Recognition of a DUF971 protein by an antibody Fv

The target was a DUF971 domain-containing protein from a Planctomycetota bacterium. Its site spanned several loops, adjoining strands and a short helical stretch. Every structure and outcome described here was computed, and none rests on a binding measurement.

Target sequence: MKIKGSPVQVRPCPPSPAEAPPVTSTTPRTITKSDPTQLRIEWQDGHETVFRAVELRRLCPCARCIDEITGRALLDPATVPEDLTQTDVQLVGRYAISVRFSDGHDTGIYPYPMLREHDPAAS

Starting antibody: VH: EVQLVESGGGLVQPGRSLRLSCAASGFRLYNFFIHWARQVPGKGLEWVSGIYIAVGFIEYADSVKGRFAMSRDNAKNSLYLEMNSLRTEDTALYYCAKTRPYSGKDHGLSMDVWGQGTTVTVSS VL: DIQMTQSPSSLSASVGDRVTITCRASQSVSNYLSWYQQKPGKAPKLLINSASNLQSGVPPWFSGSGSGTDFTLTISSLQPEDFATYYCQQQFDFPFTFGQGTKVEIK

A model of the two together, with the target as the first chain:
């Protein structure tokens, strides 16, 4: 499966019958990375989330970015270059992605519900 | 040293509740996938649930969904499994375990540190 | 759920034997496959992650291979300390199911 410049299909979950209430989906339909400074996720409910690579980098939940003892951010967000790119995006099972950035950082796993919850446009 | 210690097991009647604890030392639970697995005496391993605290991601096996709930106390570096509506088939040795750190060369989701387990017996 | 089926359920072998244990997934799990060793009264011990990556401190006569649906754990020369039950587990999709186990006994 490829993510580079092409949509990545995940298995769609068909909607319930017409009387079902709308729900926020955390299941991706497509993931697009043709612009190396952005990651686009179209969800099964039709919503689209767009992350800049710098935003993803600042959200990284790995032990290098979050203090294992205090839970405080170890990454100073001001040190993330504004021209950061994602150099690789891989599926992690059926539930997450991993991202390698142009600064060499590649240790974060981003579950899909986390990505939906932290949509930059949602607030 | 990295360690996990389970506690809270015991004998309970069907339909009752029990809370298991998993206390970590040498690392913070916050940054890892942490799992519960169980093993009926003389039988194989069964995955029960998992949590990634830093991002609030939780999953359960179908056999326990709706009955079991995970929670945490970050100040105590501890994780809990609240087991409600217990059934005789929930009788097992319960382990908590953490995953490996993720890296580009491996997926980091294998369970590399296990506790010694705590026994739950559900019987009349 | 992804079903994991191990073969054989048990086997008897002598020290020095080559032992192979297979694990089959009901659908592709890519290389999201771990092997564990469990001795009586002990917690499982991780041997192999990502189908083929040997863990630090695991003896070099263990190896893993496969991807997709068919996986093999190989013990190239069985040692006395290797008599145990072995489990595979997939981490491709929740729930992270285990195989039923393979007991390796001394002949």
């Amino acid at each position: 499966m490829k993510i580079k410049g092409s949509p990545v299909q995940v298995r769609p979950c068909p909607p319930s019958p017409a009387e079902a209430p709308p729900v926020t989906s955390t299941t991706p339909r497509t993931i697009t990375k043709s612009d190396p400074t952005q990651l686009r996720i179209e969800w099964q409910d039709g919503h689209e989330t767009v992350f800049r690579a710098v935003e993803l980098r600042r959200l990284c939940p790995c032990a290098r970015c979050i203090d294992e003892i205090t839970g405080r951010a170890l990454l100073d967000p001001a040190t993330v270059p504004e021209d950061l790119t994602q150099t690789d995006v891989q599926l992690v099972g059926r539930y997450a992605i991993s991202v390698r950035f142009s600064d060499g950082h590649d240790t974060g796993i981003y579950p899909y519900p986390m990505l939906r919850e932290h949509d930059p446009a949602a607030s | 040293e990295v360690q996990l210690v389970e506690s809270g097991g015991g004998l309970v009647q069907p339909g009752r509740s029990l809370r298991l604890s998993c206390a970590a030392s040498g690392f913070r639970l916050y940054n890892f996938f942490i799992h519960w697995a169980r093993q009926v005496p003389g039988k194989g391993l069964e995955w029960v649930s998992g949590i990634y605290i830093a991002v609030g991601f939780i999953e359960y096996a179908d056999s326990v969904k709706g009955r079991f709930a995970m929670s945490r106390d970050n100040a105590k570096n501890s994780l809990y499994l609240e087991m409600n509506s217990l059934r005789t088939e929930d009788t097992a040795l319960y382990y908590c375990a953490k995953t490996r750190p993720y890296s580009g060369k491996d997926h980091g989701l294998s369970m590399d540190v296990w506790g010694q387990g705590t026994t739950v017996t559900v019987s009349s | 759920d992804i079903q994991m089926t191990q073969s054989p359920s048990s086997l008897s072998a002598s020290v020095g034997d080559r032992v192979t244990i297979t694990c089959r997934a009901s659908q592709s799990v890519s290389n999201y496959l771990s092997w564990y060793q469990q001795k009586p009264g002990k917690a499982p011990k991780l041997l192999i992650n990502s189908a083929s990556n040997l863990q630090s401190g695991v003896p070099p006569w263990f190896s893993g291979s496969g991807s997709g649906t068919d996986f093999t754990l190989t013990i190239s020369s069985l040692q006395p300390e290797d008599f145990a039950t072995y489990y595979c587990q997939q981490q491709f999709d929740f729930p992270f199911t285990f195989g039923q186990g393979t007991k390796v006994e001394i002949k």

The antibody's heavy and light chains are marked HC and LC, each numbered sequentially, and residues without either mark belong to the target. At the start, HC CDR1 lay along the loop from Pro61 to Ile69, HC CDR2 covered Pro61, Pro111, Pro113 and Met114, and HC CDR3 reached Tyr95, Ser98, Thr107 and Ile109. The light chain met the stretch from Leu91 to Tyr95. Each candidate was made from the running best and compared with it.

The first candidate had histidine in place of HC Tyr30 and isoleucine in place of HC Phe57, a pair that appeared detrimental to predicted binding. The tyrosine had rested against Ile66, whereas histidine found no lasting partner. The phenylalanine had covered Pro111 and Pro113, but isoleucine reached only Pro111, and nearby HC Tyr52 lost its packing against Pro61 and Pro111. Aromatic faces stack well on proline rings, so thinner cover there may have mattered, although neither change was tested alone.

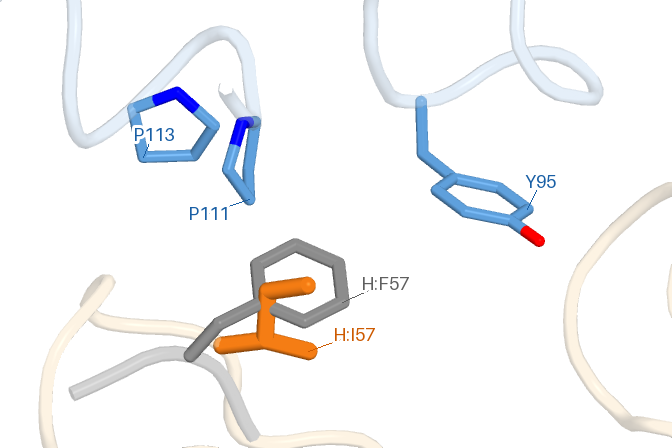
Isoleucine in place of HC Phe57 near Tyr95, Pro111 and Pro113, with the old side chain gray, the new one orange and target residues blue. The close-ups each come from a single predicted structure, whose polar contacts are dashed; the discussion ignores those that don't recur across predictions.

With tryptophan in place of LC Tyr32, the prediction was essentially level with the running best. Tryptophan kept the contact with Val92 and Gly93 but gave up the tyrosine's hydrogen bonding to the backbone of Leu91 and Gly93. The pose shifted, and HC Arg28 gained a salt bridge to Glu68. Either the ring mattered more than its hydroxyl or gains elsewhere offset the loss. The tyrosine was retained.

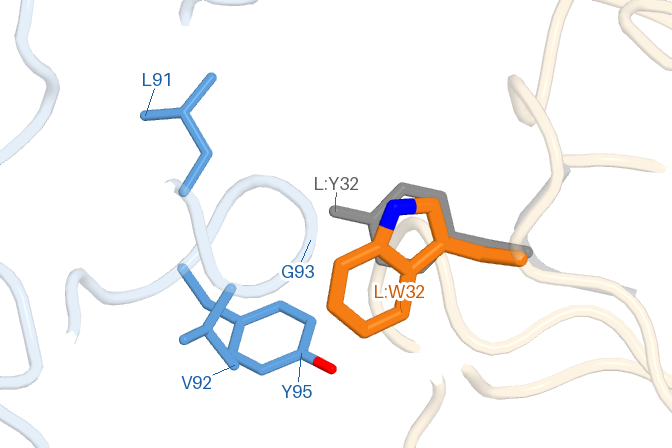
Tryptophan in place of LC Tyr32 beside Leu91, Val92, Gly93 and Tyr95, with the old binder laid onto the new pose.

A candidate with tryptophan in place of both HC Tyr52 and LC Phe94 was expected to bind less avidly than the running best. At HC 52, the larger ring touched Ile109 and Pro111 but lost Pro61, including the hydrogen bond to its backbone. At LC 94, tryptophan met Tyr95 as phenylalanine had. HC Tyr102 also lost its hydrogen bond to Ser98. The missing polar contacts offered a plausible cause, but the cost could not be divided between the changes.

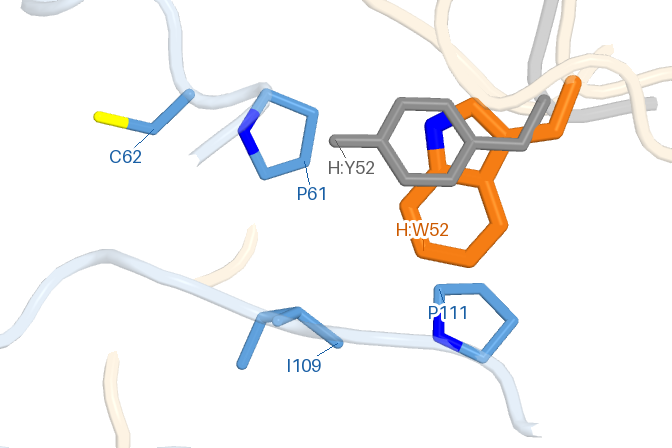
Tryptophan in place of HC Tyr52 among Pro61, Cys62, Ile109 and Pro111.

Phenylalanine in place of HC Tyr52, on its own, made for a worse binder in the model. Without the hydroxyl, the hydrogen bond to Pro61 disappeared, and in a shifted pose the ring left both prolines for Ile109. New HC CDR1 contacts with Pro61, Ala63 and Glu68 did not compensate. Taken with the tryptophan result, this suggested that tyrosine's size and hydroxyl together seated the ring against the prolines.

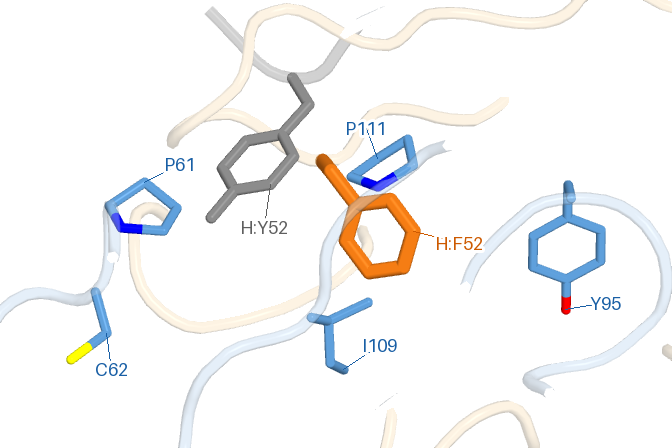
Phenylalanine in place of HC Tyr52, shown with Pro61, Tyr95, Ile109 and Pro111.

Tyrosine in place of LC Asp93, in LC CDR3, weakened predicted binding. Aspartate had formed a salt bridge with Arg94, while tyrosine lay against Arg94 and Tyr95 with no charge to pair. Elsewhere HC CDR1 gained contact with Glu68, and HC Tyr52 lost its packing against Pro61. This candidate alone could not distinguish the cost of losing the charge from that of accommodating a bulky ring.

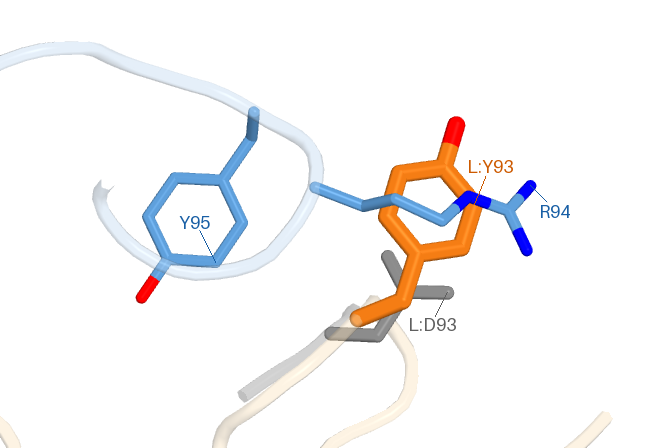
Tyrosine in place of LC Asp93 next to Arg94 and Tyr95.

Isoleucine in place of HC Val55 was judged likely to give a worse binder. Both side chains touched Pro61, Pro111 and Met114, and the only loss was the contact of HC Tyr102 with Thr107. The contacts did not explain the result, though this nonpolar patch may have had little room for an extra carbon.

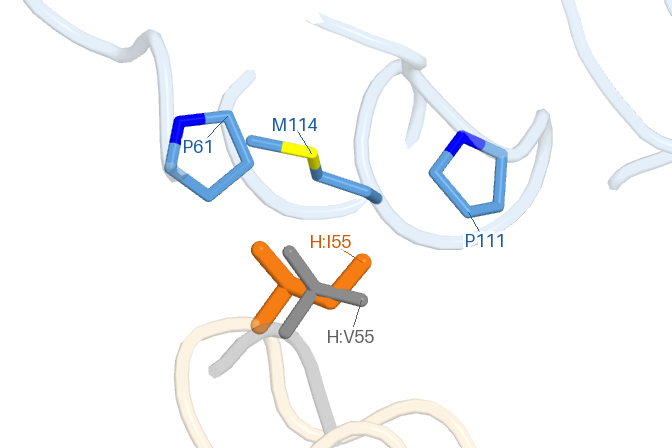
Isoleucine in place of HC Val55 against Pro61, Pro111 and Met114.

Asparagine in place of HC Tyr102, in HC CDR3, appeared unfavorable for binding in the prediction. The shorter amide still touched Thr107 and Ile109, but lost both the packing and the hydrogen bond at Ser98. HC His107 picked up Val92, while HC Tyr52 loosened from Pro61. A small polar group was probably a poor substitute for a broad ring on this partly nonpolar surface.

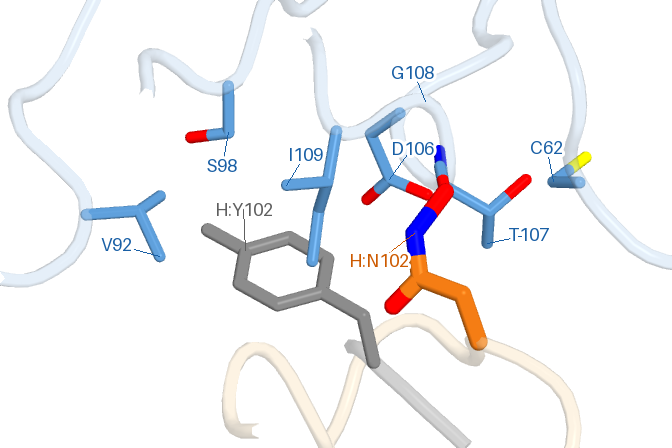
Asparagine in place of HC Tyr102 near Val92, Ser98, Thr107 and Ile109.

For serine in place of LC Asp93, the computed outcome was about the same as for the running best. Serine only grazed Arg94 and Tyr95, and the salt bridge was gone. That pairing therefore seemed dispensable, as exposed salt bridges often are when water competes for both charges. By inference, the earlier tyrosine had suffered more from its bulk than from its lack of charge. The starting design remained the running best.

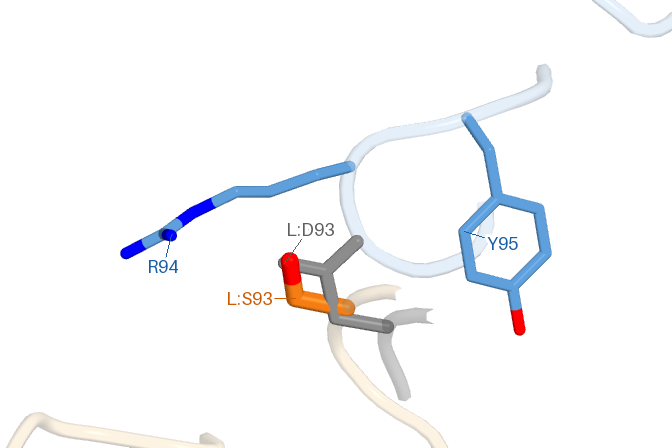
Serine in place of LC Asp93 beside Arg94 and Tyr95.

The candidate with lysine in place of LC Phe94 was predicted to hold the target less tightly. Phenylalanine had lain against Tyr95, whereas lysine made no persistent contact. The backbone hydrogen bond from LC Gln91 to Tyr95 also vanished, although HC Phe57 now touched that tyrosine. A flexible, charged chain presumably could not maintain the aromatic enclosure around Tyr95.

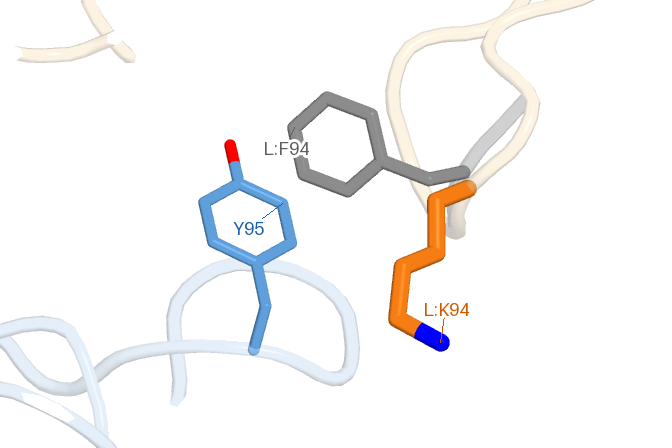
Lysine in place of LC Phe94 near Tyr95.

Phenylalanine in place of HC Gly104 made for a better binder in the model. Glycine had merely brushed Asp106. The new ring spread over Asp88, Gln90, Ser98, Val99, Arg100 and Asp106, bringing a largely unused strand surface into the interface. Although mostly polar, these residues offered aliphatic carbons and flat amide and guanidinium groups against which a ring could lie, which probably accounted for the gain. HC Arg28 also paired with Glu68. This candidate became the running best, and HC Phe104 was carried forward.

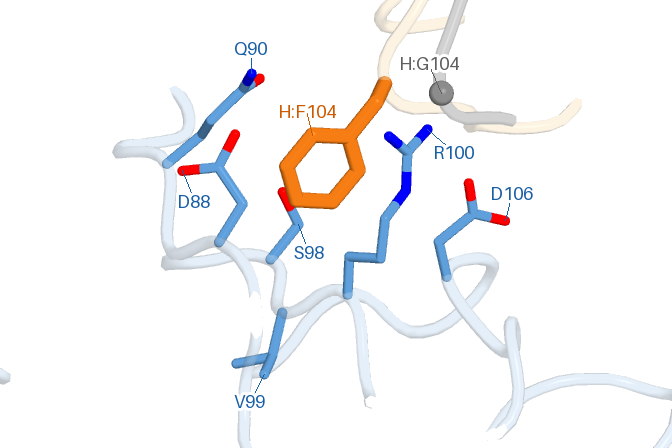
Phenylalanine in place of HC Gly104 among Asp88, Gln90, Ser98, Val99, Arg100 and Asp106.

Tyrosine in place of LC Phe92 had no appreciable effect on predicted binding. Both rings lay against Gly93 and Arg94, and both residues made the same backbone-to-backbone hydrogen bond with Arg94. The added hydroxyl found no partner on the target, and the change was not kept.

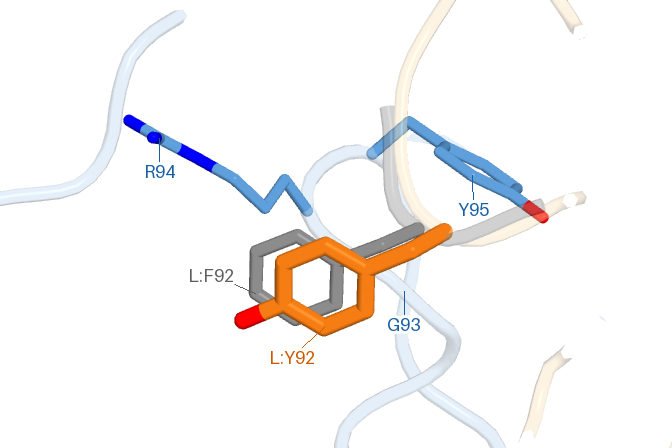
Tyrosine in place of LC Phe92 alongside Gly93, Arg94 and Tyr95.

Aspartate in place of HC Tyr30, together with leucine in place of LC Phe92, was assessed as probably neutral for predicted binding. Aspartate abandoned the tyrosine's contacts with Ile66 and Glu68, and the HC Arg28 salt bridge lapsed. Leucine preserved the packing and backbone bond at LC 92, which evidently did not require an aromatic ring. Unless the changes offset each other, HC Tyr30 contributed little as well. Neither was carried forward.

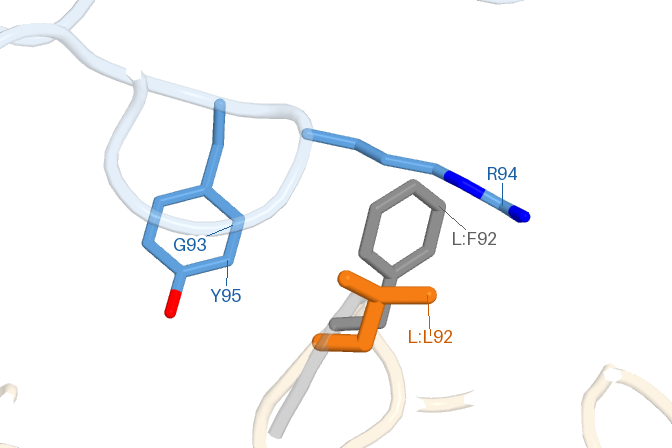
Leucine in place of LC Phe92 alongside Gly93, Arg94 and Tyr95.

Phenylalanine in place of HC Tyr102, with aspartate in place of LC Gln91, appeared inconsequential for predicted binding. Phenylalanine kept Ile109 but lost Val92 and Ser98, including the hydrogen bond, while HC His107 gained contacts with Gln90, Leu91 and Val92. Aspartate retained the bond to Tyr95, as suited an interaction made through the backbone. The hydroxyl at HC 102 thus seemed expendable in this setting, perhaps with help from the histidine. The running best was unchanged.

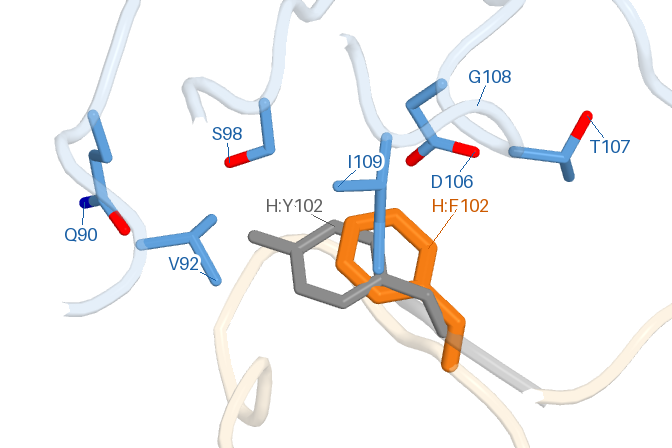
Phenylalanine in place of HC Tyr102 near Val92, Ser98, Thr107 and Ile109.

With threonine in place of HC Arg28 and tyrosine in place of HC Asn31, the prediction fell behind the running best. Arginine had lain along Glu68 and Ile69 and paired with the glutamate, whereas threonine made only a backbone hydrogen bond to Glu68. Tyrosine exchanged the asparagine's contact with Ala63 for Ile66 and Glu68. The salt bridge had lapsed before without evident cost, so lost packing against Ile69 or Ala63 seemed the likelier cause, though neither change was isolated.

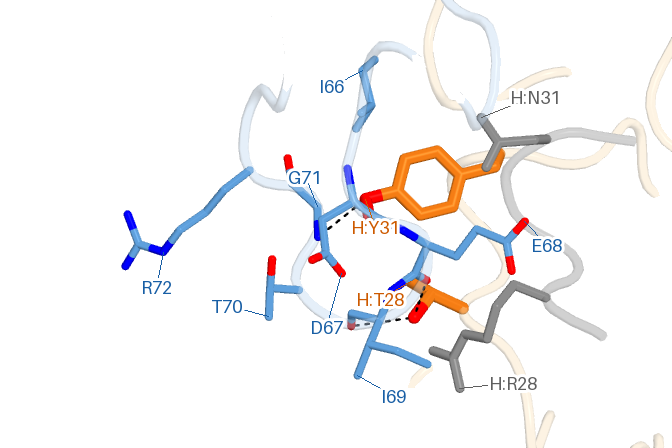
Threonine in place of HC Arg28 and tyrosine in place of HC Asn31 along the loop from Ile66 to Arg72.

A candidate with lysine in place of HC Tyr30 and serine in place of LC Tyr32 was expected to bind less avidly. Lysine touched Glu68 without forming a salt bridge and lost Ile66. Serine fell out of steady contact, giving up Leu91, Val92 and Gly93, and the LC Gln91 bond to Tyr95 disappeared. Because earlier candidates had tolerated aspartate at HC 30 and tryptophan at LC 32, removal of the LC ring was the stronger suspect, but this remained unproven.

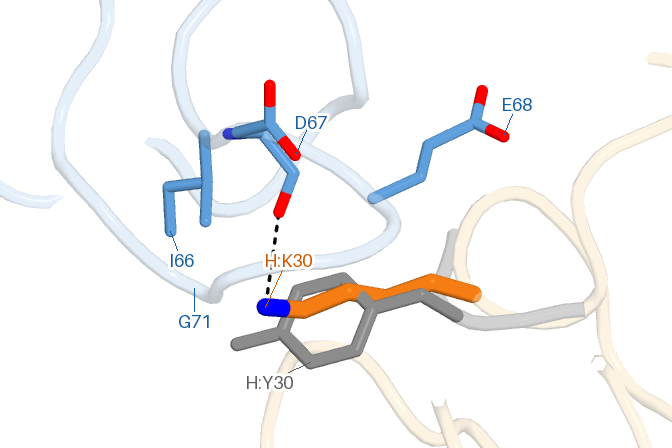
Lysine in place of HC Tyr30 near Ile66, Asp67, Glu68 and Gly71.

Glutamine in place of HC Tyr102 made for a far worse binder in the model. It retained only Ile109, losing Val92 and Ser98, and HC Tyr52 came away from Ile109 and Pro111. A new backbone bond between HC Phe104 and Asp106 did not make up for this. Phenylalanine had likewise touched only Ile109 without a penalty, so the direct contacts were not the whole explanation. Both amides fared poorly, suggesting that a ring here filled space and supported neighboring side chains.

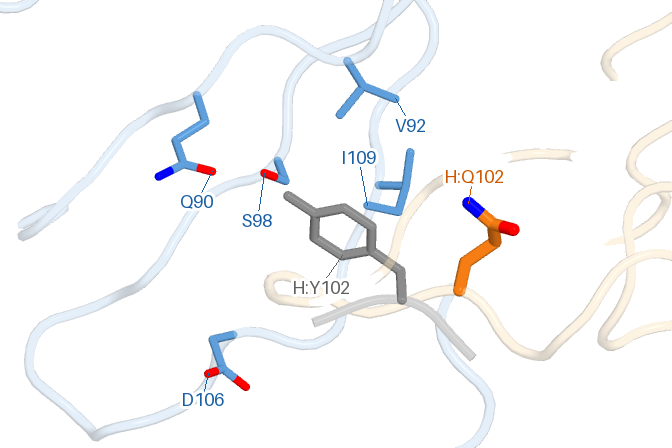
Glutamine in place of HC Tyr102 near Gln90, Val92, Ser98, Asp106 and Ile109.

Proline in place of HC His107, together with phenylalanine in place of HC Leu109, improved predicted binding. Histidine had held no steady contact, and proline only skimmed Val92. Where leucine had touched just Val92, phenylalanine spanned Val92, Tyr95 and Ile109, and HC Tyr102 traded Val92 for Thr107. The ring may have filled this hydrophobic patch more fully while proline stiffened the loop, but their shares could not be separated. Both changes were kept.

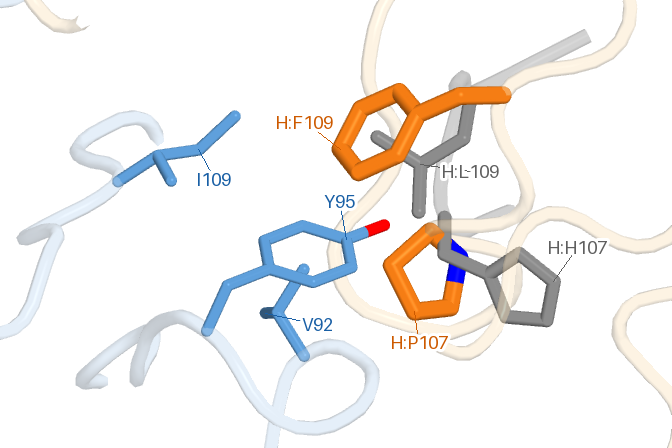
Proline in place of HC His107 and phenylalanine in place of HC Leu109 near Val92, Tyr95 and Ile109.

That candidate was the best overall, with a confidently modelled interface and better predicted binding than the start. It differed only in HC CDR3, through HC Phe104, HC Pro107 and HC Phe109.

Final antibody: VH: EVQLVESGGGLVQPGRSLRLSCAASGFRLYNFFIHWARQVPGKGLEWVSGIYIAVGFIEYADSVKGRFAMSRDNAKNSLYLEMNSLRTEDTALYYCAKTRPYSFKDPGFSMDVWGQGTTVTVSS VL: DIQMTQSPSSLSASVGDRVTITCRASQSVSNYLSWYQQKPGKAPKLLINSASNLQSGVPPWFSGSGSGTDFTLTISSLQPEDFATYYCQQQFDFPFTFGQGTKVEIK

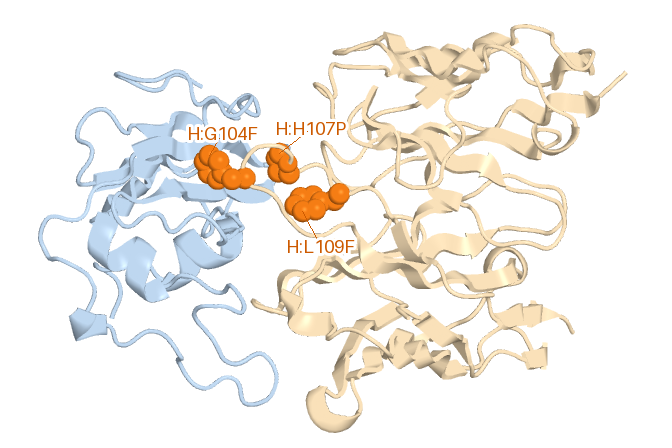
The whole final complex, with the target pale blue, the binder pale orange and the side chains that differ from the start shown as orange spheres.

The predictions favored an aromatic HC CDR3: a ring at HC 102 over Ile109, phenylalanine at HC 104 on the strand surface around Ser98 and Arg100, and phenylalanine at HC 109, accompanied by proline at HC 107, against Val92, Tyr95 and Ile109. Around the target's prolines they favored tyrosine at HC 52 and compact valine at HC 55, and around Tyr95 they favored phenylalanine at LC 94. Paired changes gave weaker support for keeping rings at HC 57 and LC 32, along with HC Arg28 and HC Asn31. LC 91 and LC 92, which bonded through their backbones, allowed more latitude, and LC 93 accepted either aspartate or serine. The changes to avoid were amides at HC 102, lysine at LC 94, loss of the hydroxyl at HC 52, and added bulk at HC 55 or LC 93.